Researcher: The target is the gliding motility-associated lipoprotein GldH from Runella: MKNSILFFALLLSLPASSQNGCQKTIHYEYSSFDGEHRFFTPKEDEKRRDEPIYFEKALSKGETKYYVHIKVYYPTFYTALVDLSIQFADGSKILRRQQLIGVKPSKITNFYESTTLFRINESELNLFLNKRIGGFSIQTDEFKIPAEEGVQLKHEVECLRYAQVPK

The starting binder is a nanobody: QVQLVESGGGLVQAGGSLRLSCAASGSIFSNVVFGWYRQAPGKQRELVAAINSFDQPAYADSVKGRFTISRDNAKNTVYLQMNSLKPGDTAVYYCNLVQFYDDRAYEYWGQGTQVTVSS

A model of the two together, with the target as the first chain:
Amino acid sequence: MKNSILFFALLLSLPASSQNGCQKTIHYEYSSFDGEHRFFTPKEDEKRRDEPIYFEKALSKGETKYYVHIKVYYPTFYTALVDLSIQFADGSKILRRQQLIGVKPSKITNFYESTTLFRINESELNLFLNKRIGGFSIQTDEFKIPAEEGVQLKHEVECLRYAQVPK
Amino acid sequence: QVQLVESGGGLVQAGGSLRLSCAASGSIFSNVVFGWYRQAPGKQRELVAAINSFDQPAYADSVKGRFTISRDNAKNTVYLQMNSLKPGDTAVYYCNLVQFYDDRAYEYWGQGTQVTVSS
């Protein structure tokens, strides 16, 4: 059953300075397959390596949806279902049990690309807006997010809220 | 789009076996997960088994050792071999496909096939 999320309780006033830093951060694309306007936080770091976690806002038919994307390159691959945890610096967590995960060969020799995503509700979005991500886990495998990157991710999620379809 | 058609359900005595099949047609991409779910009357739909593009299976604890999921990539067909059936396995069984494409997961469901296990 897919979650329907009403986004009324997140009418937060953001500082003007945080909005000013957003213009280069958010990537827009239109999905003709779904008829969606999609906005993404950076999918690559400064060295053009894939970011292991990134966020999306999608607009379709007046509905706004938010997603967390996880994409990792790892020497082994997972079965079809994993337990997933996103861990904040304060020790709190977002959990997803029996999460579907797709796996395919990577262009990097001896590595596999593992991909999953899930829609987040308003309460979870608020956590990402107010807390620094410290890492995530897939099954028993831990992936740390350095503090500076976690702070940047929090800023990028803030930027995502204000993204608009280009003229 | 994708269509999923299940077959192989029926009535069987406890301890018996059934083999479910699900044929997928339409636009099938390479990065997929096939699954079998079941729903008994008055209960929530629950995962039974799933299998990814590398033929790596996952099972619910309640069916481990008794059920086997497999797939035939050439036919875009997934199978569920159900052995040592118990009355508690009685449910409608649904085929599920999730495709990872264009930064999304797209989910498709079959119509379901009834499995009834008599004591």

How does it sit?

Modeller: Every structure and outcome here is a computed prediction, with no laboratory measurement behind it. Numbering runs sequentially along each chain rather than by an antibody scheme. CDR1 and CDR2 lie against the target's F77 to L81 loop and its L100 to P105 stretch. CDR3 reaches from target L100 to a charged strand surface bearing E36, R38 and E56. Each variant is compared with its parent, the best design so far.

Researcher: Take binder replacements F29->S, Q56->G and D102->N. F29 has no lasting contact, and Q56 rests on target F77 and T79. D102 bonds to target S31 and R38 but lies near the acidic E29. Would these likely compromise the hold?

Modeller: Unlikely; the predicted hold tightens, and this becomes the parent. S29 makes no contact, G56 only grazes the target loop, and binder V33 leaves target A80. N102 keeps a backbone hydrogen bond to R38 but gives up the salt bridge and the S31 bond. Relief of repulsion from E29 may outweigh those losses, though no replacement can be credited alone.

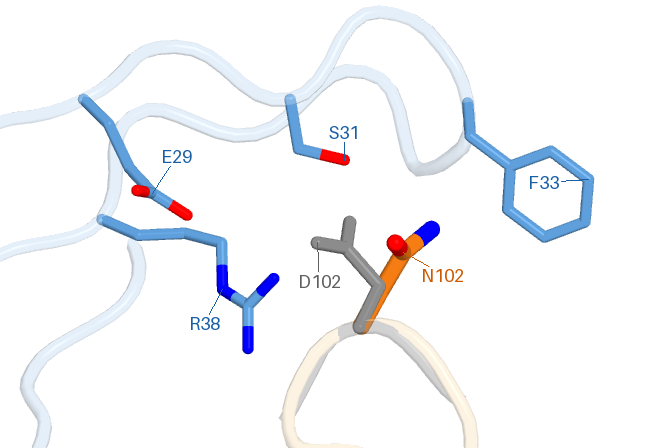
Binder D102->N beside target E29, S31, F33 and R38, with the old side chain gray, the new one orange and the target blue. Throughout, dashed lines are the polar contacts of just the one model drawn; the text counts only contacts that most of the models share.

Researcher: Binder S30 has no lasting contact, and A50 just brushes target A80. Are S30->D and A50->L likely to make the binder stickier?

Modeller: Yes, it is predicted to be stickier, and both carry forward. D30 forms a salt bridge with target K104, and L50 nestles against target A80 and L81. Binder R104 also no longer sits near the like-charged target K65. The added charge pair and the fuller hydrophobic contact could each contribute.

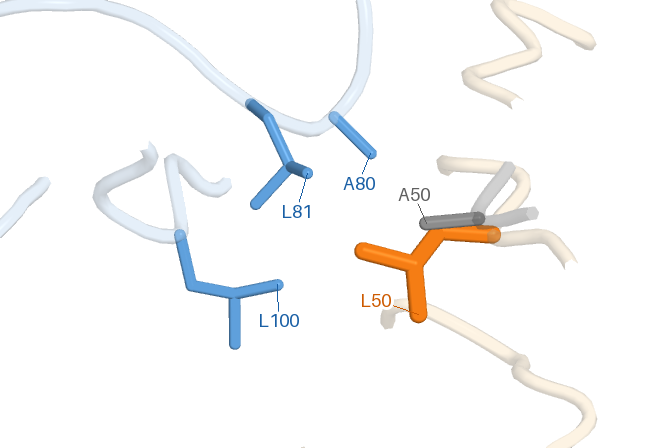
Binder A50->L with target A80, L81 and L100.

Researcher: Binder N31 lies against target G102 and K104 and hydrogen-bonds to the V103 backbone. Binder Y106 contacts target F33 and bonds to D34. Does a variant with N31->T and Y106->R gain or lose affinity?

Modeller: It loses much of its predicted affinity, and the parent stays. No reliable binding position emerges, so new contacts are unknown. Threonine may be too short for the backbone bond, and arginine would bring positive charge near target R38.

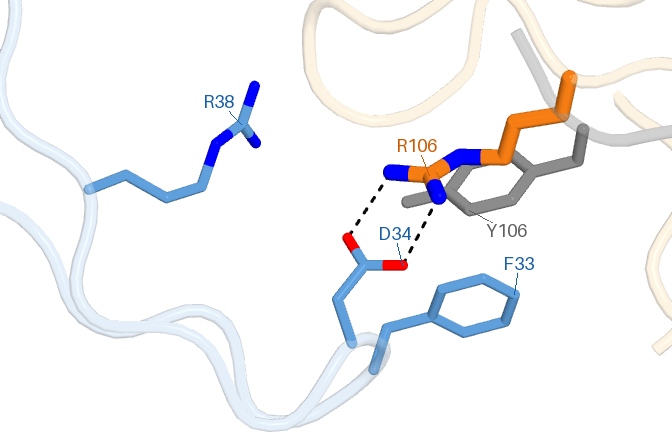
Binder Y106->R with target F33, D34 and R38.

Researcher: Binder D30 pairs with target K104, and V33 touches target A80 and L100. Binder D103, though near target E29, contacts F40, pairs with K43 and bonds to Y54. Would D30->R, V33->T and D103->T give a stronger or weaker binder?

Modeller: Far weaker in the prediction, with no dependable placement, so they are dropped. Arginine would face a lysine, T103 cannot form a salt bridge, and T33 puts a hydroxyl into a nonpolar contact. Any of these could be responsible.

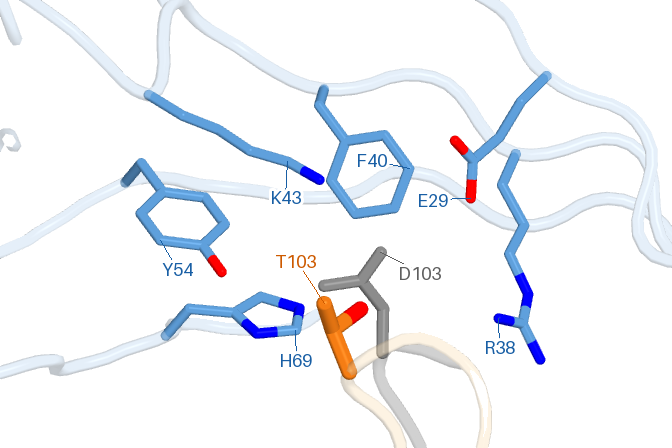
Binder D103->T with target E29, F40, K43 and Y54.

Researcher: Do N31->H, V33->H and Y106->F leave affinity intact? These binder positions meet the target's V103 backbone, L100 and D34, respectively.

Modeller: No, modelled affinity drops steeply, and the parent stands. The complex is too uncertain to read. The histidine rings may crowd the target strand, while phenylalanine lacks the hydroxyl that can bond to D34.

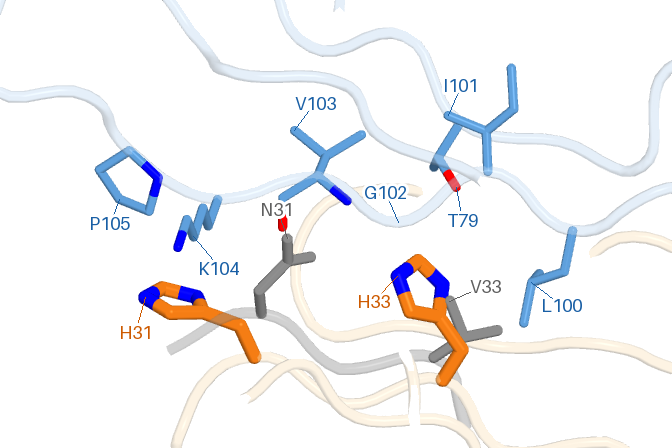
Binder V33->H and N31->H along target L100 to P105.

Researcher: Binder L50 covers target A80 and L81, and binder F54 meets target F77, V103, K104, P105 and Y112. Binder R104 pairs with target E36 and E56 and lies against R38 and Y67. Would L50->V, F54->A and R104->Q likely compromise the hold?

Modeller: Yes, the predicted hold is badly compromised, and none is kept. The binder finds no convincing position. Valine and alanine offer less hydrophobic surface and glutamine forfeits the salt bridges, but their effects cannot be separated.

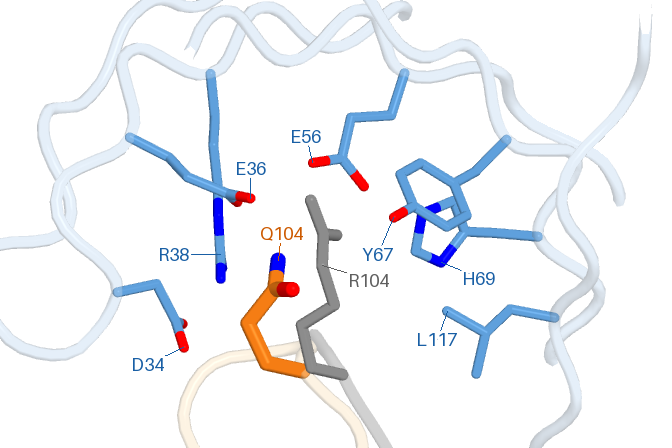
Binder R104->Q, overlaid on the earlier design's pose, with target E36, R38, E56 and Y67.

Researcher: Binder S53 only skims target V103. Is S53->G likely to make the binder stickier?

Modeller: No, predicted binding is about unchanged, so the parent keeps its serine. Glycine skims V103 too, which suggests that the side chain contributes little.

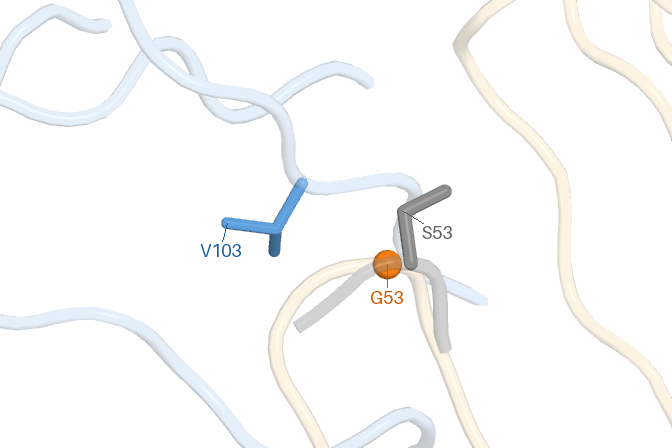
Binder S53->G beside target V103.

Researcher: Binder G56 grazes target T79 and A80. Binder F100 lies across target L100, I101, G102, T115 and L117. With G56->L and F100->T, is affinity gained or lost?

Modeller: Computed affinity falls sharply, and the parent remains. There is no trustworthy structure to inspect. A small, polar threonine probably cannot cover the patch beneath the ring, and leucine may strain a loop that accommodates glycine.

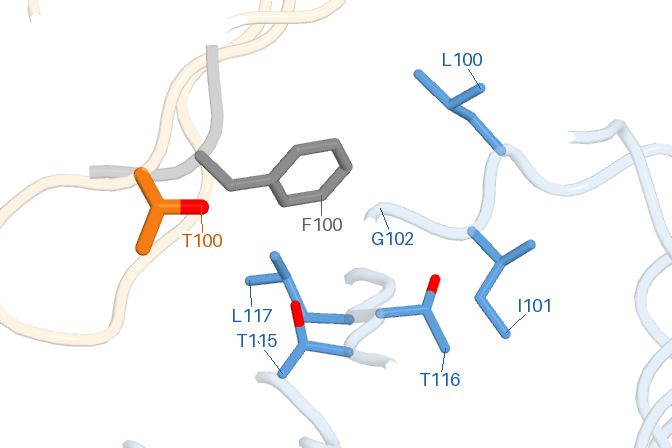
Binder F100->T with target L100, I101, G102, T115 and L117.

Researcher: Binder N52 bonds to the target's Y78 backbone and touches A80. Binder P57 brushes target T79, and V98 meets target L100. Would you call N52->M, P57->Y and V98->F stronger or weaker?

Modeller: Much weaker, as modelled, and they are set aside. The binder's position is unresolved. Methionine cannot replace the amide's hydrogen bond, and the aromatic rings may be too bulky.

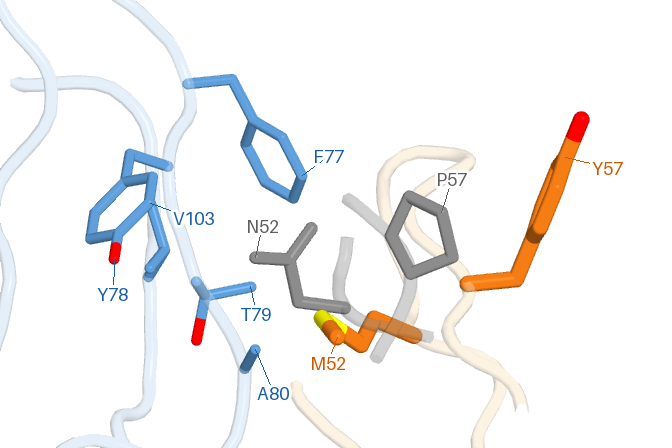
Binder N52->M and P57->Y with target F77 to A80 and V103.

Researcher: Binder L50 sits on target A80 and L81, while I51 and G56 make only glancing contact with that loop. Does affinity survive L50->W, I51->T and G56->P?

Modeller: No, predicted affinity drops heavily, leaving the parent in place. No clear complex forms. Tryptophan may overfill the space, while threonine and proline could disturb the shape of CDR2.

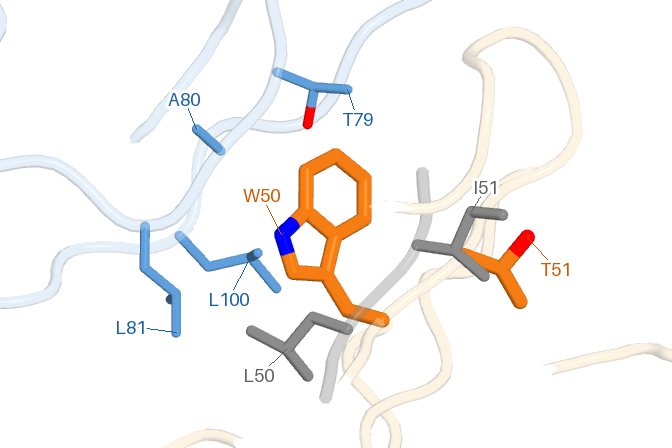
Binder L50->W and I51->T with target T79, A80, L81 and L100.

Researcher: Would D30->S, V98->I and F100->L likely compromise the hold? Binder D30 pairs with target K104, and binder V98 and F100 both touch target L100.

Modeller: Yes, severely in the prediction, so the parent is retained. The binding arrangement is uncertain. Serine removes the salt bridge, but the starting design has a defined interface with serine there. That casts suspicion on the CDR3 replacements, where staying hydrophobic may not make up for a changed shape.

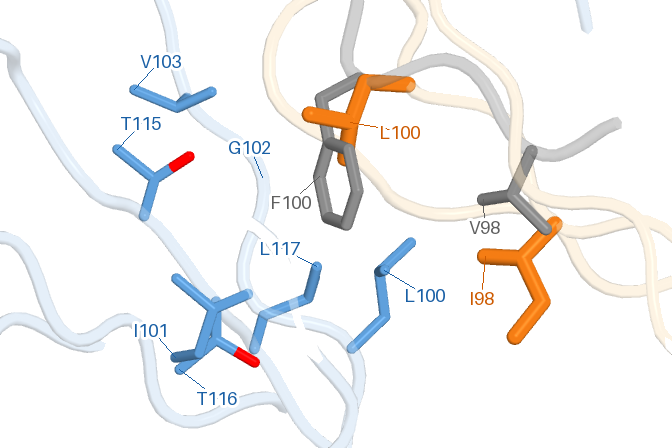
Binder F100->L and V98->I with target L100, I101, G102, T115 and L117.

Researcher: Are D30->S, L50->F and F100->Y likely to make it stickier? The old residues contact target K104, the A80 and L81 pair, and the patch between L100 and L117, respectively.

Modeller: No, it is predicted to be far less sticky, and nothing carries forward. It settles nowhere reliably. Besides the lost salt bridge, a ring at binder position 50 may fit poorly, and tyrosine's hydroxyl may lack room or a partner.

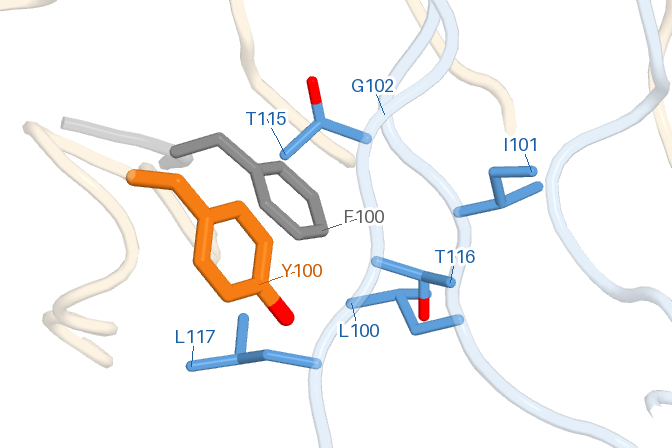
Binder F100->Y, overlaid on the earlier design's pose, with target L100, I101, T115 and L117.

Researcher: Binder N31 touches target G102 and K104 and bonds to the V103 backbone. Does N31->D alone gain or lose affinity?

Modeller: It loses predicted affinity, so asparagine stays. D31 only brushes V103 and K104. The binder also loses D30's salt bridge, N52's bond to target Y78 and L50's contact with target L81. Instead, binder V33 and L50 meet target T79, and L47 meets L81. Aspartate's side chain cannot donate a hydrogen bond, so losing that anchor plausibly shifts the interface.

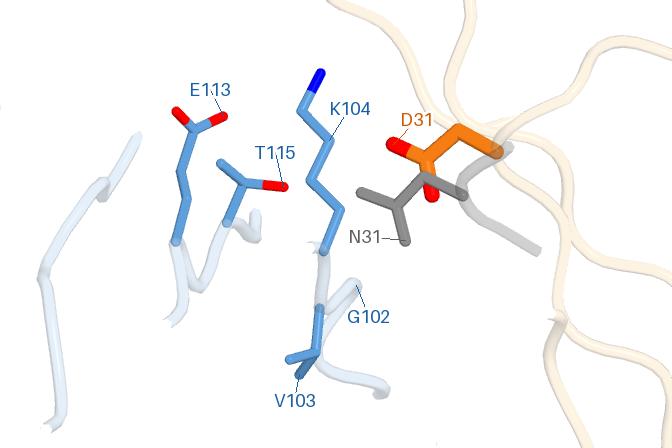
Binder N31->D with target G102, V103, K104, E113 and T115.

Researcher: Binder F54 rests among target F77, V103, K104, P105 and Y112. Would F54->V be stronger or weaker?

Modeller: Stronger, by the prediction, and it becomes the parent. Valine touches the same residues, so the contacts do not explain the gain. A compact hydrophobic group may simply fit more comfortably.

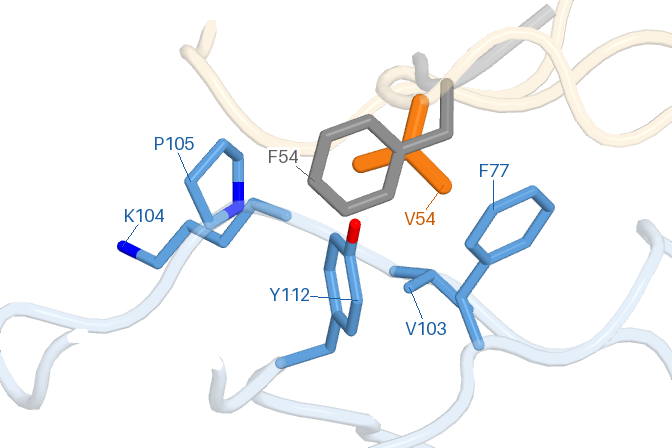
Binder F54->V with target F77, V103, K104, P105 and Y112.

Researcher: Binder F100 still spans target L100, I101, G102, T115 and L117. Does F100->M leave affinity intact?

Modeller: No, computed affinity drops drastically, and phenylalanine stays. This replacement alone leaves the binder without a credible placement. The patch seems to want a flat, wholly nonpolar ring, which also fits the threonine, leucine and tyrosine variants.

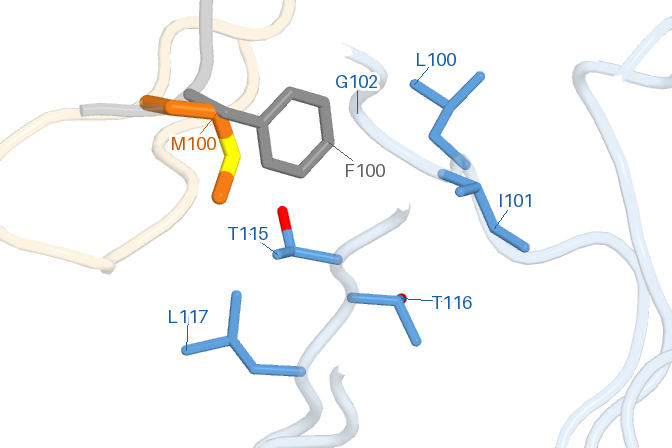
Binder F100->M with target L100, I101, G102, T115 and L117.

Researcher: Which design is best overall?

Modeller: The one carrying F29->S, S30->D, A50->L, F54->V, Q56->G and D102->N. It is predicted to bind far better than the start, with a confidently modelled interface in which N102 hydrogen-bonds to target S31 and D34.

Its sequence is: QVQLVESGGGLVQAGGSLRLSCAASGSISDNVVFGWYRQAPGKQRELVALINSVDGPAYADSVKGRFTISRDNAKNTVYLQMNSLKPGDTAVYYCNLVQFYNDRAYEYWGQGTQVTVSS

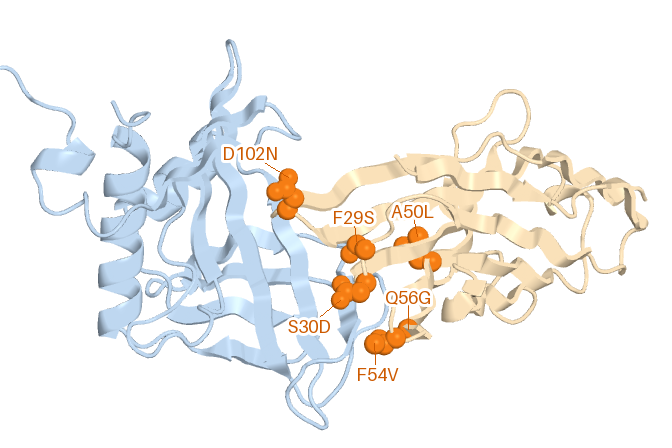
The whole final complex, with the target pale blue, the binder pale orange and side chains that differ from the start as orange spheres.

Researcher: What does this target want from a binder?

Modeller: Single replacements give the clearest evidence. The predictions favor phenylalanine at binder 100 over the patch by target L100 and L117, asparagine at 31 for the V103 backbone, and valine at 54 among target F77, P105 and Y112.

Grouped replacements add less certain preferences: an acid at binder 30 facing target K104, leucine at 50 against A80 and L81, and a neutral amide at 102 near E29. The favored designs also keep binder V33 and V98 on target L100, N52 bonded to the Y78 backbone, D103 paired with K43, R104 paired with E36 and E56, and Y106 against F33 and D34.

The predictions argue against an acid at binder 31 or losing the phenylalanine at 100. More tentatively, they discourage rings at 33, 50 and 98, and replacements that remove those salt bridges and hydrogen bonds.